# Substitutions in a minibinder against Parvarchaeum cytidylate kinase

The binder covered a surface near the C-terminus of Parvarchaeum cytidylate kinase, made up of a largely hydrophobic strand, the helix beside it and a highly charged loop. The binder itself was a helical minibinder of 63 residues.

Target sequence: MKVIVSGLTASGKSSVSKALAKEFNLEYFSASSKLREILPKKDFEVWESKKGIEAVKFRIKNPIYDKKLDRIMLSLFNRSFNMILDSWVASWKVTDTNIIKIYIKADEKIRAERVSNRDGITFKQALSFMRIKDKLTAQIYSNIYGIDVKKDFRPFNLVIDSSYLDLKEVIKICSYFILKCKKAKF

Starting binder: MTRESLPDRLAAMTEEQLRRIAGPSPDSPEGRDPDATEEHRRDQREAQDAGLRFLRAVRAERR

Co-folded model of the target and the binder:
Amino acid sequence: MKVIVSGLTASGKSSVSKALAKEFNLEYFSASSKLREILPKKDFEVWESKKGIEAVKFRIKNPIYDKKLDRIMLSLFNRSFNMILDSWVASWKVTDTNIIKIYIKADEKIRAERVSNRDGITFKQALSFMRIKDKLTAQIYSNIYGIDVKKDFRPFNLVIDSSYLDLKEVIKICSYFILKCKKAKF
Amino acid sequence: MTRESLPDRLAAMTEEQLRRIAGPSPDSPEGRDPDATEEHRRDQREAQDAGLRFLRAVRAERR
């Protein structure tokens, strides 16, 4: 069973992916974590910061790192049987019909509150950093692949809004969807 | 104990709450994007409709 979970900053995709990996006994992979391993400099704690945004600007100027990441993720995905991939863009890149693709969205204000609480910064700082980071990150995928990760929902089997649900509720909905997809297959 | 099944939890929600979980419509004030093309709005409506069909099907499994 293969699953990809996509979404913007602080939509809940990482937390949901980890919980689903545990529930369905899937190997969890984070595209963001792998990217940090391959970047030549890693001098920031979080993407939603001055230094994190500088790293995103570096990625725009040096698209080879995102291309390398995507090749690595596709290779892992093709050789694995039971995995969940937490990725901004992989859902558009992988075209195999046997993959369950989930997009988790949330209101910008709610996502900024989540970043603020996570990082111990003000809401205004979180909103500012997140807007810039998300805009520039989306620009990377538009530039390299012509993909609109903010507005194009065509690849996804399920699009869910986490704004007014707690994490357990979002996980239950996604889990139920995966179970129904499994029952629909021979 | 106090833990609801997902079908029972969804049955307690209004249609408006279900639509909100499936994502705001591009035609609603919450989901409106003045820069969105008509193709983007159609894709969003189709995704919301698919999500609503799924949530309604789960609700229909109530005991």

All structures and binding effects described here came from calculation, with no experimental measurement. Each round made one substitution in the parent sequence, meaning the best design up to that point, and was judged against it.

## The target helix and the neighboring strand

Round 1 introduced R9Y in the binder's first helix, and the substitution was predicted to improve binding. R9 had packed against E169 on the target helix and formed a salt bridge with it. Tyrosine kept the packing but gave up the charge pairing. Exposed salt bridges often contribute little because water competes for both partners, so a rigid ring may have served better than a flexible arginine. R9Y became part of the parent sequence.

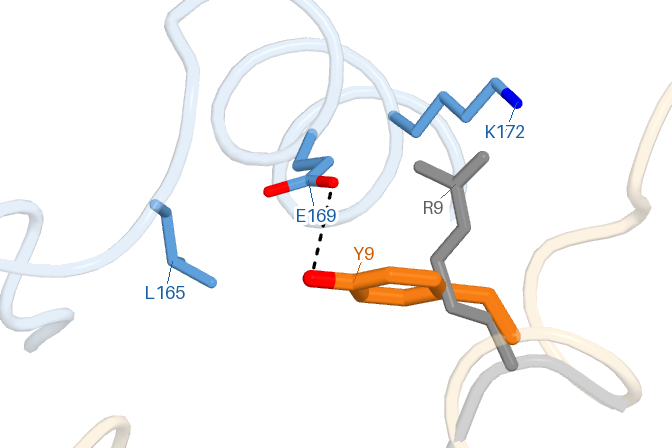
R9Y near target L165, E169 and K172, with the old side chain in gray, the new one in orange and target residues in blue. Dashes in these pictures mark polar contacts in a single prediction; the text goes by what most predictions agree on, which may be fewer bonds.

In round 2, I21N in the second helix made the design far less likely to bind, by the model. I21 had rested against target I160 and L165 while its backbone hydrogen-bonded to that of D161. The asparagine variant had no reliable placement on the target. Losing isoleucine's shape and hydrophobic character was a plausible cause, although there were no new contacts to inspect.

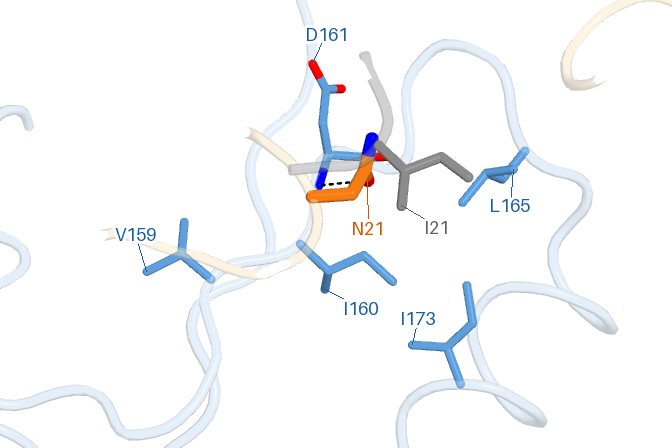
I21N with target V159, I160, D161, L165 and I173.

Round 3 tried V58F in the third helix, with a strongly negative predicted effect. Valine had lain against target Y176, and with phenylalanine the model could not settle on a bound arrangement. Two aromatic rings can pack well together, but there was probably too little room here.

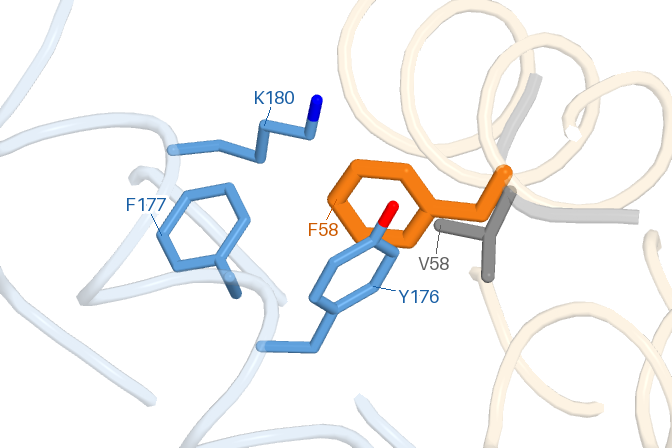
V58F beside target Y176, F177 and K180.

A47V, also in the third helix, left predicted binding about the same in round 4. Alanine had touched target V159, and valine reached F153 as well. The added hydrophobic contact may have been offset by valine's weaker preference for helices. The parent sequence kept alanine.

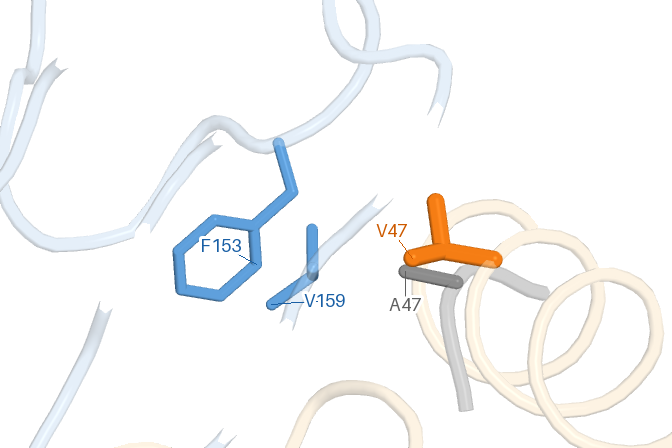
A47V with target F153 and V159.

Round 5 brought I21L, which was predicted to destabilize the complex severely. Isoleucine's contacts with target I160, L165 and D161 gave way to an uncertain binding mode. Leucine has the same volume and similar hydrophobicity, but branches one carbon farther from the backbone. This suggested that the site was sensitive to shape.

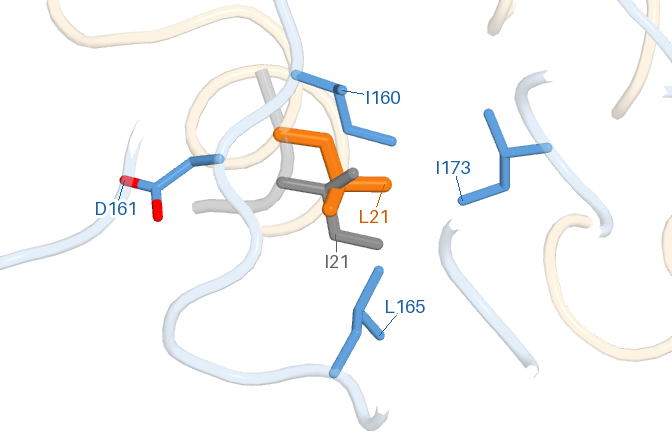
I21L among target I160, D161, L165 and I173.

## The charged loop

For H40T in round 6, the predicted effect was neutral. Histidine, in the binder's third helix, had packed against target K151, which the shorter threonine only grazed. Elsewhere, binder G23 gained a backbone hydrogen bond to target V159. Binder E39 lost its salt bridge to target R154, while binder D43 was relieved of a close approach to the like-charged target D152. These shifts may have cancelled out, and histidine stayed.

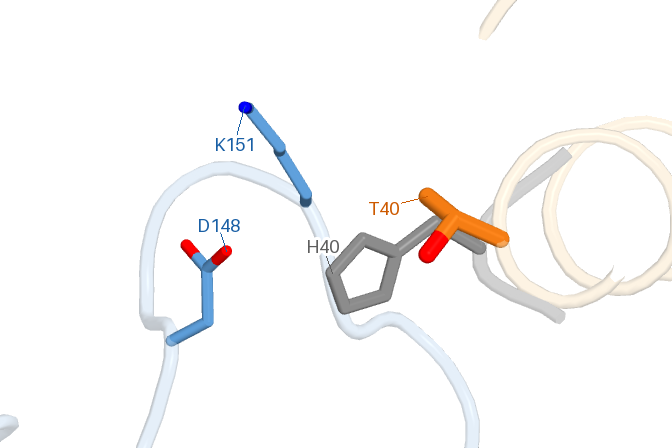
H40T near target D148 and K151.

Round 7 tested H40Q, and the design was about as likely to bind as before, by the model. Glutamine preserved the packing on target K151 and added a hydrogen bond to D148. On a polar surface, such a bond may simply replace one made with water. The substitution was not kept.

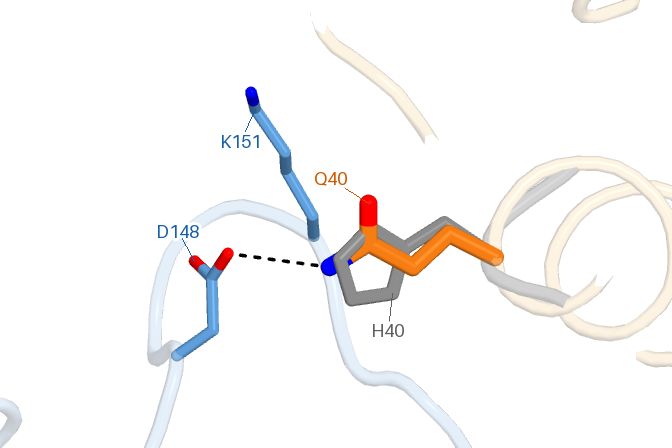
H40Q with target D148 and K151.

## The strand and helix face

In round 8, I21V was predicted to leave binding essentially unchanged. Valine reproduced the packing on target I160 and L165 and the backbone hydrogen bond with D161. Like isoleucine, it is β-branched, forking at the first side-chain carbon, and that feature apparently mattered more than the missing methyl group. Isoleucine remained in the parent sequence.

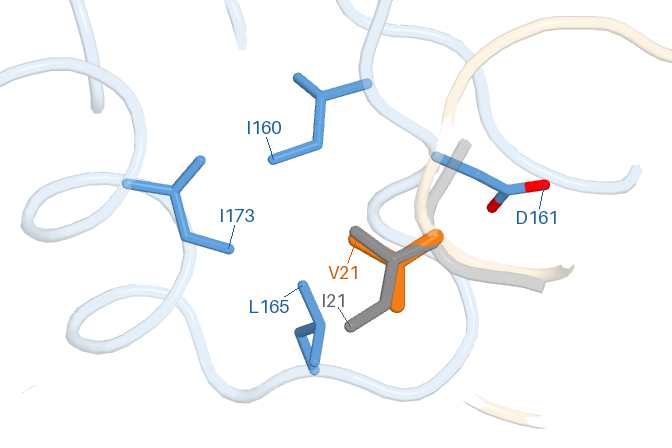
I21V among target I160, D161, L165 and I173.

I21Y, in round 9, was predicted to impair binding greatly. Where isoleucine had fitted against target I160 and L165, tyrosine produced no dependable complex. Its ring was probably too large for a position held so close to the target by the backbone bond to D161.

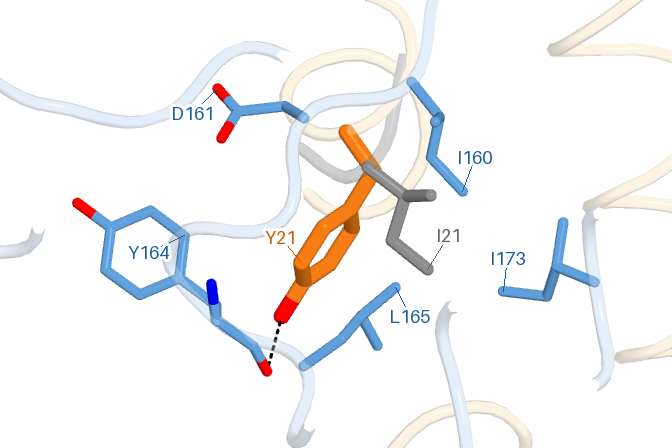
I21Y with target I160, D161, Y164, L165 and I173.

Round 10 made I21F, and the predicted effect was sharply negative. Again, no trustworthy interface replaced the isoleucine contacts. Phenylalanine lacks tyrosine's hydroxyl, so the shared result pointed to the ring's bulk and shape rather than to that polar group.

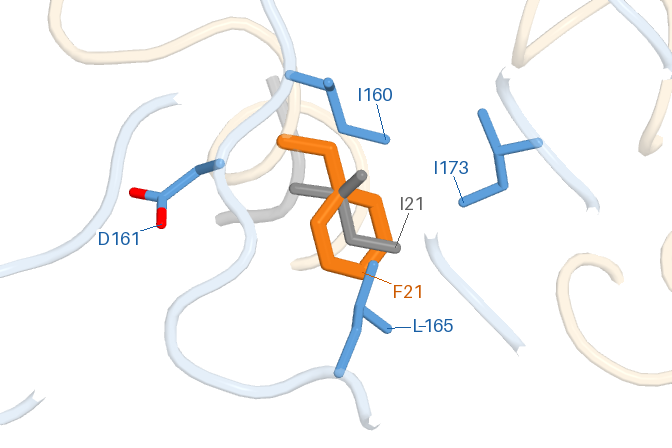
I21F with target I160, D161, L165 and I173.

With V58L in round 11, the design became much less likely to bind, by the model. Valine's contact with target Y176 was exchanged for a complex of uncertain geometry. Leucine adds only one carbon and normally suits a helix better, so together with V58F this suggested a tight limit on side-chain length.

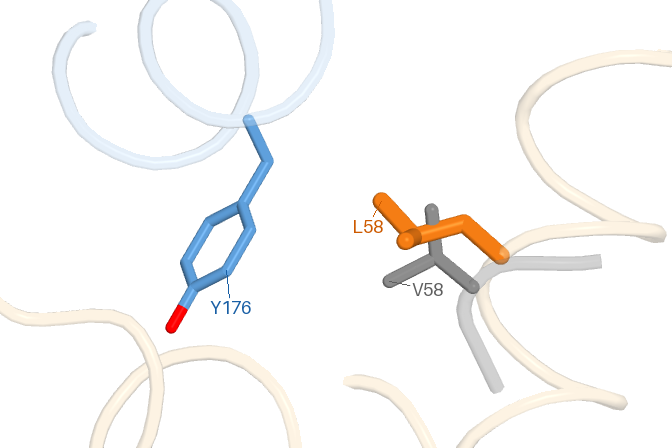
V58L beside target Y176.

## The edges of the interface

Round 12 placed D35S in the loop before the binder's third helix, with no appreciable predicted effect. Both aspartate and serine merely brushed target K151, so the negative charge had probably contributed little. The backbone hydrogen bond from binder G23 to target V159 reappeared, again without an overall gain. D35 was retained.

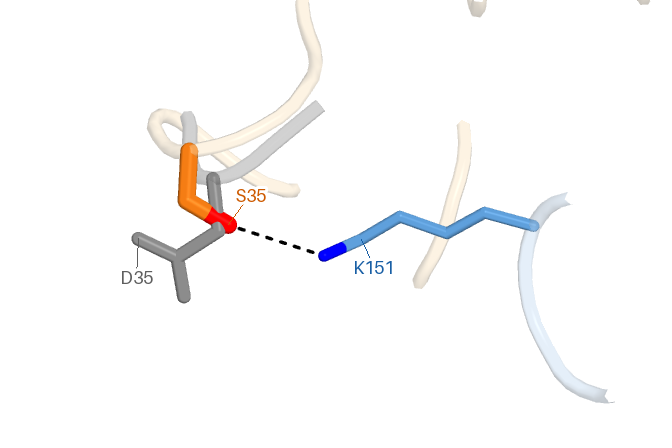
D35S near target K151.

E4D, near the binder's N-terminus, was predicted neither to stabilize nor to destabilize the complex in round 13. Both residues hydrogen-bonded to target K172 through their backbone, which likely explained why a shorter acidic side chain made no difference. The parent sequence kept glutamate.

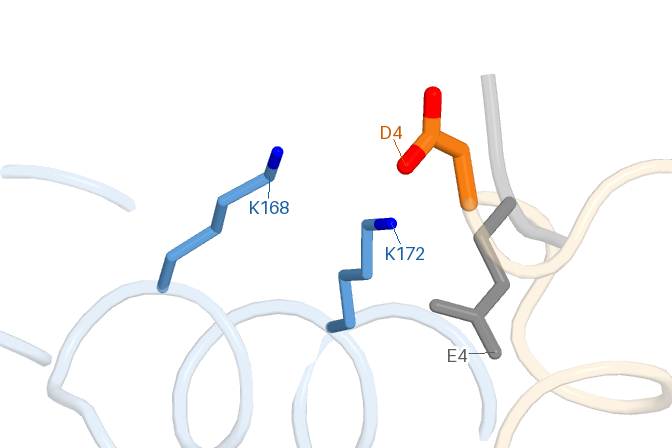
E4D near target K168 and K172.

## The hydrophobic center

Round 14 introduced F54W in the third helix, which was predicted to impair binding. In the parent sequence, F54 had packed on target Y176 and F177, and tryptophan added L158 and I173. Binder Y9 also gained contact with target K172 and binder I21 with target I173, while binder D33 stopped packing on target K151. The mostly richer contacts did not explain the setback, though the larger ring may have strained the fit. Phenylalanine stayed.

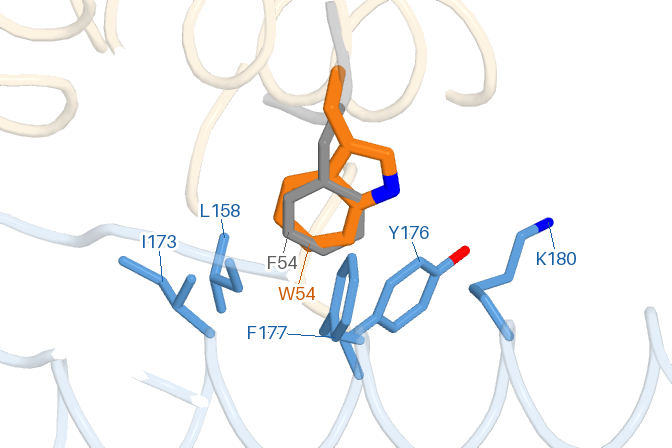
F54W among target L158, I173, Y176, F177 and K180.

In round 15, I21R was predicted to destabilize the complex heavily. No credible bound structure emerged. Arginine would have put a long, charged side chain where compact isoleucine had met target I160 and L165, probably a mismatch in both shape and polarity.

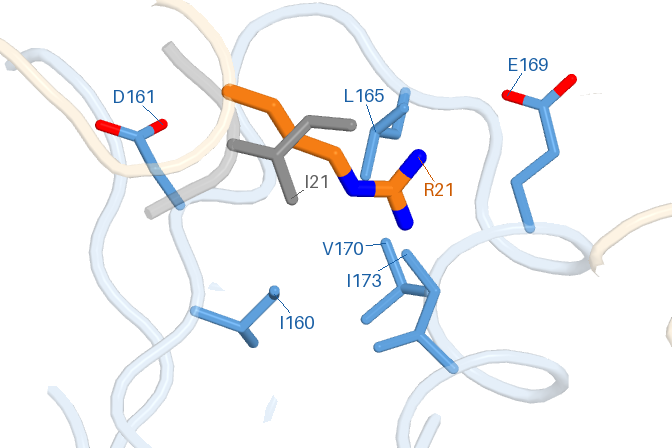
I21R laid onto the parent's pose, with target I160, D161, L165, E169, V170 and I173.

Round 16 tried I21W, leaving the design far less likely to bind, by the model. The binder could not be placed with any certainty. Tryptophan was the bulkiest residue tried in isoleucine's place beside target I160 and L165, and its result agreed with a narrow site favoring β-branched side chains.

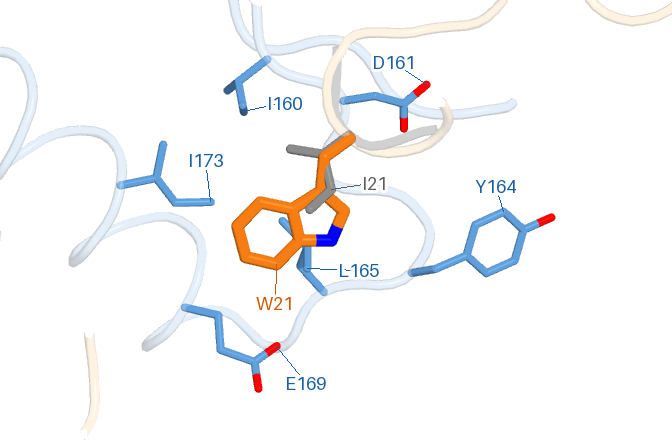
I21W laid onto the parent's pose, with target I160, D161, Y164, L165, E169 and I173.

G51I, in the third helix, was predicted to improve binding greatly in round 17. Glycine had made no lasting contact with the target, whereas isoleucine packed on L158 and I160 of the strand. Binder I21 also reached target I173, and binder D33 lost its packing on target K151. The new side chain probably filled an empty hydrophobic space, and replacing glycine may also have steadied the helix. G51I was kept.

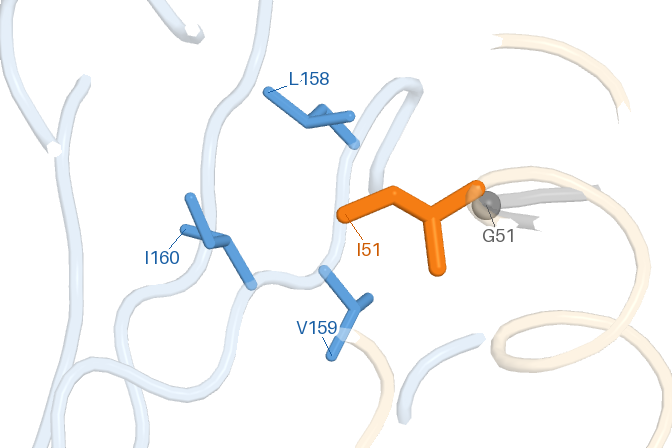
G51I against target L158, V159 and I160.

## The complex as a whole

The best design was R9Y/G51I, which was predicted to bind far better than the starting binder and had a confidently modelled interface.

Final binder: MTRESLPDYLAAMTEEQLRRIAGPSPDSPEGRDPDATEEHRRDQREAQDAILRFLRAVRAERR

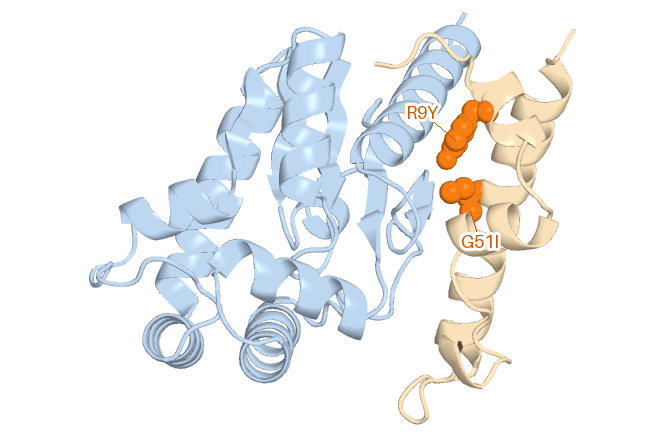
The whole final complex, with the target in pale blue, the binder in pale orange and the R9Y/G51I side chains as orange spheres.

## What this target wants from a binder

The predictions favored closely fitted hydrophobic side chains over the target's strand and helix. Binder position 51 did much better with isoleucine against target L158 and I160 than with glycine. Position 21 needed a compact β-branched residue, isoleucine or valine, beside target I160 and L165, with its backbone bonded to D161. Around target Y176, the model preferred phenylalanine at 54 and valine at 58, with binder L6 and P7 adding untested packing. Tyrosine was favored over arginine at 9, and in the final complex it both packed on and hydrogen-bonded to target E169.

The charged loop paired with acidic binder residues, target K151 with D33 and target R154 with E39 and D43, though these pairs were never substituted. The changes tried at binder positions 4, 35, 40 and 47 made little predicted difference.

The predictions argued against leucine, asparagine, arginine or aromatic rings at 21, and against enlarging 54 or 58. Extra bulk was favored where the binder had left hydrophobic target surface uncovered, and disfavored at these already well-packed positions.